A binder at this site has to pair with acidic and polar side chains while covering the hydrophobic patches between them, on a surface built from helices, strands and loops. The target is an Immunity protein 63 domain-containing protein from Xanthomonadaceae, and the binder is a nanobody. All structures and outcomes here are computed, so every statement about binding is a prediction from a modeled interface.

Target sequence: MCDKLGHEWPLYAVPRHDGSPHVEVSGDQLSYVVTERGSEFERRTTTSQDDLLYWLTSDMVFSLAGHYELNHREAGRDFRRIMFARELELMGRINPAWRERKEAEILDILARHPYRDENEA

Starting nanobody: QVQLVESGGGLVQAGGTLKLSCAASGSIYSYRAMAWYRQAPGKQRELVASIASSGSTNYADSVKGRFTISKDNAENTLYLRMNSLKPEDTAVYYCKALQARGGLPKWYWGQGTQVTVSS

Predicted structure:
Amino acid sequence: MCDKLGHEWPLYAVPRHDGSPHVEVSGDQLSYVVTERGSEFERRTTTSQDDLLYWLTSDMVFSLAGHYELNHREAGRDFRRIMFARELELMGRINPAWRERKEAEILDILARHPYRDENEA
Amino acid sequence: QVQLVESGGGLVQAGGTLKLSCAASGSIYSYRAMAWYRQAPGKQRELVASIASSGSTNYADSVKGRFTISKDNAENTLYLRMNSLKPEDTAVYYCKALQARGGLPKWYWGQGTQVTVSS
């Protein structure tokens, strides 16, 4: 999975409490868990390996897209245009179905938080 | 909530070394990407170095080989070690960090720390 992006991405089976995600397995249940300073902030549970891999990959892709935007900024445009486009590109390299899933998520975000180009100074 | 505080700036002679710190406080959802920017008097703010949560880094050509970006995830602290400083490195240095909730990205800026390199 990570090889298609040209990067290594750590997967943790034990909480590191630094905001990094880790995985918990209980029977057929798989959980994506985020902890920081001993507190749990997010938990998503599924019986689907595809869901878990999607969530872990989405986290990595989000970070890579933010890093990409820093180096490819467009003045006068909402920075999310570059970030979201990059997320879709990276997801498409890994799994076309995940690109479609990510696109649906992005469209939902934009319905609530439309682009604001004139506010990008 | 998110608060970024730079420190470690100061006056240094050319050829010297400084280490800048950026402490993150408030909301502690992990930072997905962080960067150092700088702004010299009368100039546009420019990217100096960046680091993704994977550890992947990038540097402006003007600082490659002299500056090193690093972070301590457990302490939410970003560093910039600056070696072989030159007068043209004189600027206010700003920390920038990406945070997300529910997939909605937001960039946060620090207030800056002054670095002055004398010849």

Numbering runs sequentially along each chain rather than by an antibody scheme. Edits are always in the binder, and each mutant is compared with the parent sequence, the best design up to that point.

The first mutant combines R32F and A35S in CDR1 with I51K in CDR2, and is disfavored by the calculation. Phenylalanine keeps the packing of R32 on target F62 and S63 but cannot form its salt bridge with target D59. Position 35 still rests on target L70, and position 51 only grazes target H67. The lost charge pair is the likeliest cause, though it is not tested alone.

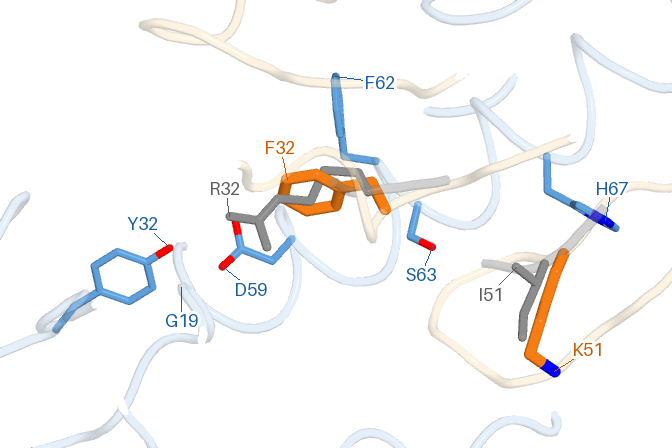
R32F and I51K with target D59, F62, S63 and H67, showing old side chains in gray, new ones in orange and target residues in blue. Throughout, dashed lines are the polar contacts of just the one model drawn; the description keeps to bonds found in a majority of the models.

Y29G in CDR1 with G103S in CDR3 is predicted to be tolerated. Position 29 gives up packing on target F41 and a backbone hydrogen bond to target E36, and bonds to the backbone of target D18 instead. Binder S27 takes over the bond to E36, which may compensate. Position 103 remains peripheral.

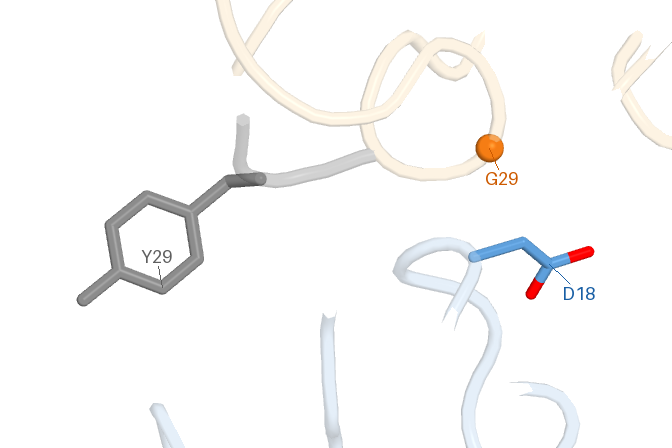
Y29G beside target D18, with the old binder laid onto the new pose.

For S30T in CDR1 and T57F in CDR2, the predicted effect is neutral. Threonine loses the packing of serine on target G19, but binder Y29 picks it up. The new ring at 57 only brushes target H67, so its hydrophobic surface goes largely unused.

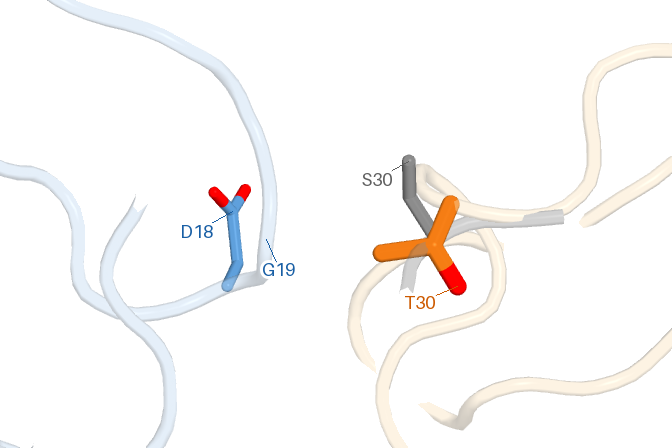
S30T near target D18 and G19.

The CDR1 pair S30L and A33M brings a large predicted loss. Leucine leaves target G19. Methionine reaches target H67 and L70, where alanine only skimmed the helix, but binder R32 loses its backbone hydrogen bond to target S63, and binder A35 and A52 lose their packing. The long side chain may be propping the surfaces apart.

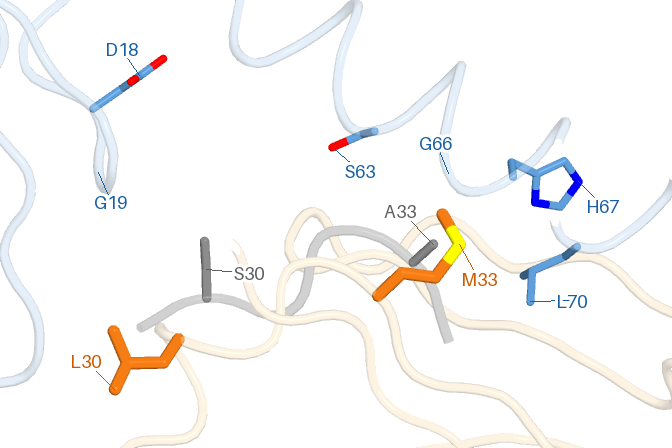
A33M and S30L with target G19, S63, G66, H67 and L70.

Predicted affinity hardly moves with Y29M in CDR1 and N58T in CDR2. Methionine lies against target D18 and G19 instead of E36 and F41, and the shorter threonine loses the hydrogen bond to target N71. Neither original contact appears essential, and the starting sequence remains the parent.

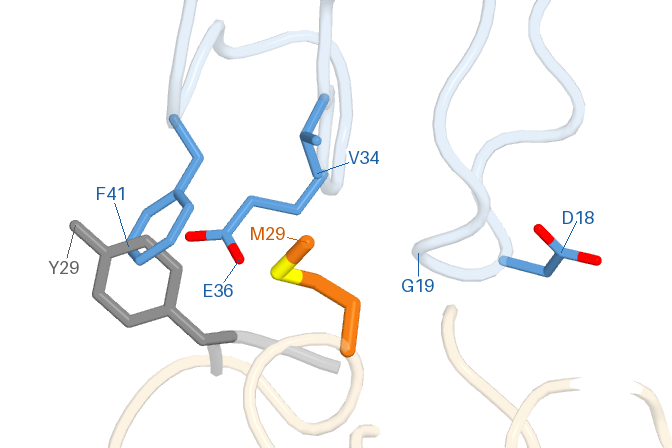
Y29M with target D18, G19, E36 and F41.

A33V in CDR1 together with Q99L in CDR3 is favored by the calculation. Valine packs on target S63, G66 and H67, which alanine scarcely reached, while L99 makes only a glancing contact with target F62. Binder L47 replaces A35 and K96 against target L70, and binder S50 gains a hydrogen bond to target N71. Since glycine leaves a hollow on a helix face, a plausible reading is that valine fills the space by G66 and methionine overfills it. Both edits enter the parent sequence.

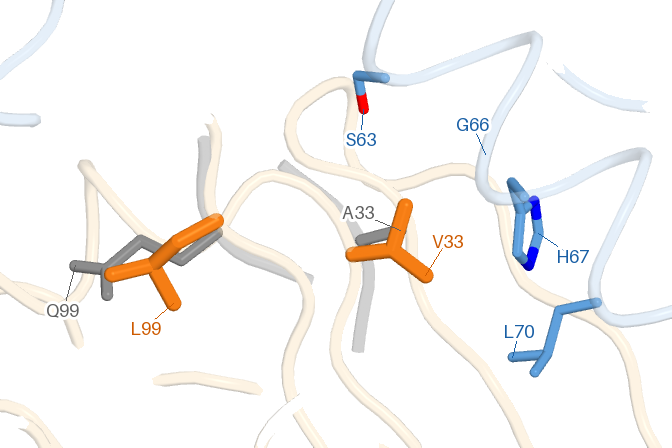
A33V with target S63, G66, H67 and L70.

With S30R and R32K in CDR1 and S53A in CDR2, predicted affinity increases. Lysine preserves the salt bridge to target D59 and the contacts with target F62 and S63. Alanine loses the serine hydroxyl's hydrogen bond to S63 but keeps the backbone one. Position 30 has no stable partner before or after. The contacts do not explain the gain, and all three edits are carried forward.

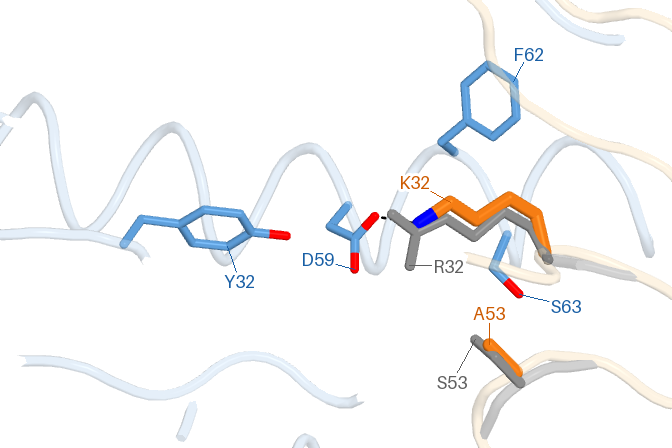
R32K and S53A with target D59, F62 and S63.

R30Y in CDR1 plus W107L in CDR3 is predicted to be damaging. Position 30 stays clear of the target. Tryptophan spans target L70 and F79, whereas leucine reaches only F79, and binder K32 also loses its hold on target S63. This hydrophobic patch probably needs the breadth of the indole ring.

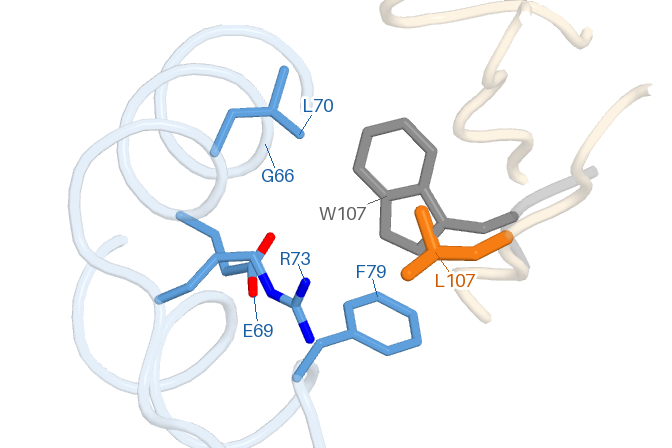
W107L with target E69, L70, R73 and F79.

Combining R30T in CDR1 with S54I and N58S in CDR2 gives no clear predicted change. Isoleucine packs on target H7, W9 and L64, much more than serine manages in the parent. S58 keeps the hydrogen bond to target N71 without the packing, and T30 has no lasting contact. The added hydrophobic contact brings no net benefit in this combination.

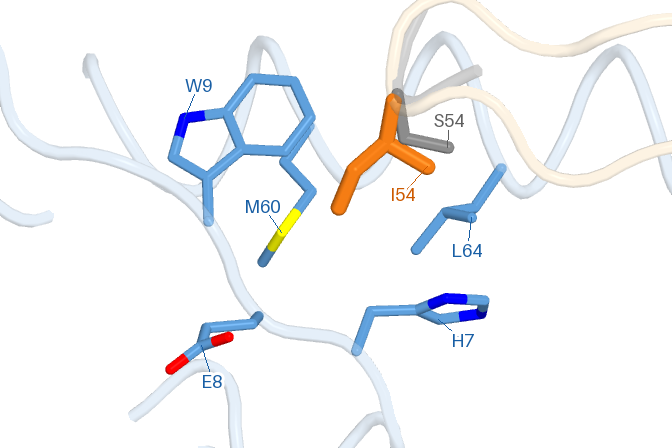
S54I with target H7, W9 and L64.

The predicted effect of I28P in CDR1 and A52Q in CDR2 is negative. Proline settles on target F41, where isoleucine only grazed target E36. Glutamine packs on target H67 as alanine does, but the backbone bonds from binder K32 and A53 to target S63 disappear, as does the bond from binder S50 to target N71. Extra bulk at 52 may lift the loops off the helix.

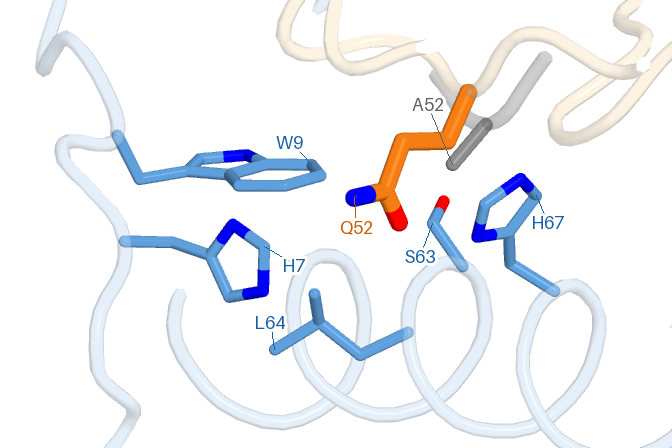
A52Q with target S63, L64 and H67.

A52R and N58Q in CDR2, with G103S in CDR3, are strongly disfavored by the calculation. Arginine extends beyond target H67 to L64, Q58 still bonds to target N71, and S103 stays marginal. Binder A53 and S50 again lose their bonds to target S63 and N71. Crowding at 52 would fit both this mutant and the previous one.

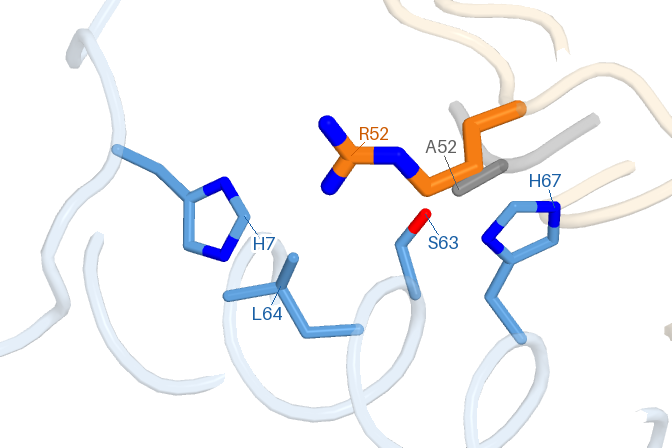
A52R with target S63, L64 and H67.

The calculation is indifferent to Y29F in CDR1 with G103R in CDR3. Phenylalanine goes from the light contact of tyrosine to packing on target G19, P21, Y32, V34 and D59. Arginine, unlike glycine, forms a salt bridge with target E105, but it also approaches target R44, and that repulsion may offset the new contacts. The parent sequence is unchanged.

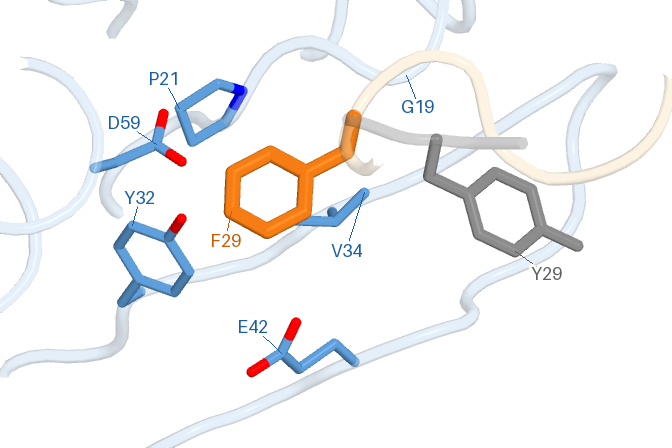
Y29F with target G19, P21, Y32, V34 and D59, with the old binder laid onto the new pose.

I28T and Y31I, both in CDR1, yield a predicted gain. Threonine is branched like isoleucine but carries a hydroxyl, which hydrogen-bonds to target E36. Binder Y29 recovers its backbone bond to the same glutamate, while position 31 has no persistent contact in either form. Giving the carboxylate polar partners is the likely benefit, though an indirect role for I31 is possible. The parent sequence takes both edits.

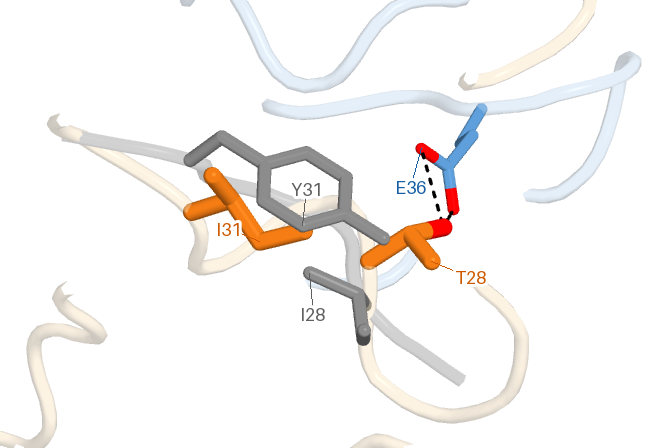
I28T and Y31I with target E36.

Predicted affinity decreases sharply with T28L and K32R in CDR1 and S54G in CDR2. Leucine cannot hydrogen-bond to target E36. Arginine retains the salt bridge to target D59, but binder V33 and A53 lose their contacts with target S63. Glycine gives up the faint contact of serine and may loosen CDR2.

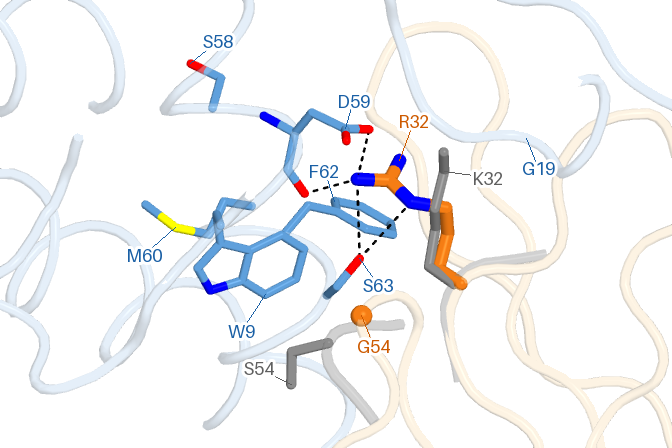
K32R and S54G with target W9, D59, F62 and S63.

Y29R in CDR1 with S50L in CDR2 is predicted to be severely damaging. Arginine still packs on target E36 and F41 but loses target V34 and the backbone bond to E36. Leucine trades the hydrogen bonds of S50 to target H67 and N71 for packing on H67 and L70, and the backbone bonds from binder K32 and A53 to target S63 vanish. Because position 29 accepts varied residues in earlier mutants, bulk at 50 is the stronger suspect.

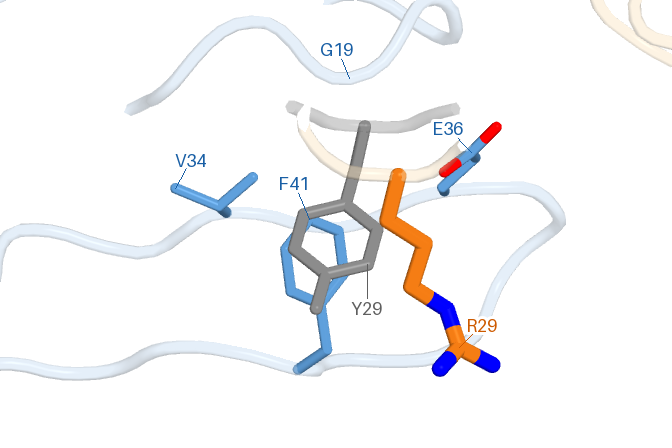
Y29R with target V34, E36 and F41.

For the CDR1 reversions T28I and K32R, the predicted loss is large. Isoleucine drops the hydrogen bond to target E36, while arginine reproduces the contacts of lysine with target D59, F62 and S63. New bonds from binder R30 to target G19 and Y32 do not compensate. The contacts point to the missing hydroxyl, but both mutants that remove T28 also carry K32R, so the effects cannot be separated.

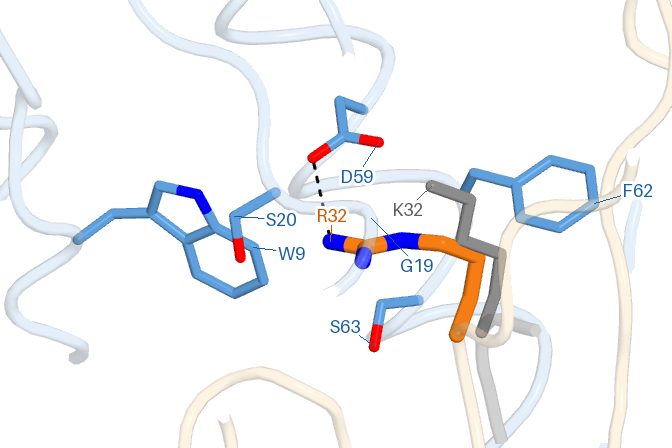
K32R with target D59, F62 and S63.

The best design overall carries I28T, S30R, Y31I, R32K, A33V, S53A and Q99L. It is strongly favored over the start by the calculation, and its interface is modeled with confidence.

Final nanobody: QVQLVESGGGLVQAGGTLKLSCAASGSTYRIKVMAWYRQAPGKQRELVASIAASGSTNYADSVKGRFTISKDNAENTLYLRMNSLKPEDTAVYYCKALLARGGLPKWYWGQGTQVTVSS

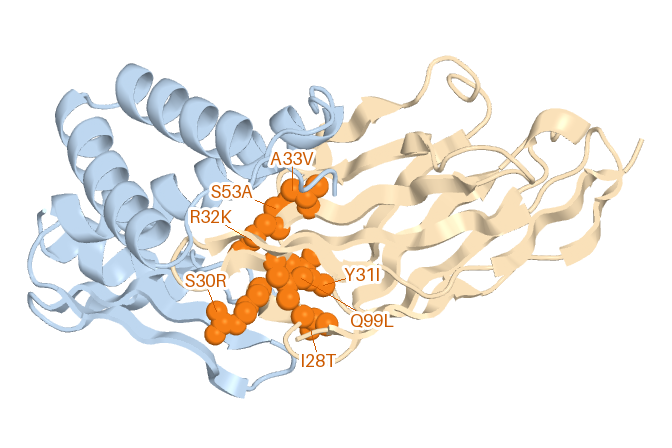
The final complex, with the target in pale blue, the binder in pale orange and side chains that differ from the start as orange spheres.

For this target, the predictions favor a close fit along the helix from D59 to N71. That means a cation at binder 32, with lysine in the best design, to pair with target D59, and a compact valine at 33 over target G66. Small residues at binder 50 and 52 suit target H67 and appear to let the backbone at 32 and 53 reach target S63. On the neighboring strand, target E36 is best met by a hydrogen-bond donor such as threonine at binder 28.

The hydrophobic side calls for tryptophan at binder 107 across target L70 and F79. Binder L98, A100 and P105 cover the patch around target F62 and M83, although they are never varied. Positions 29, 30 and 103 look comparatively permissive. The predictions argue against removing the charge at 32, replacing the hydroxyl at 28 with a hydrocarbon, shrinking 107, or placing long side chains at 33, 50 or 52, where added packing comes with lost hydrogen bonds to the helix.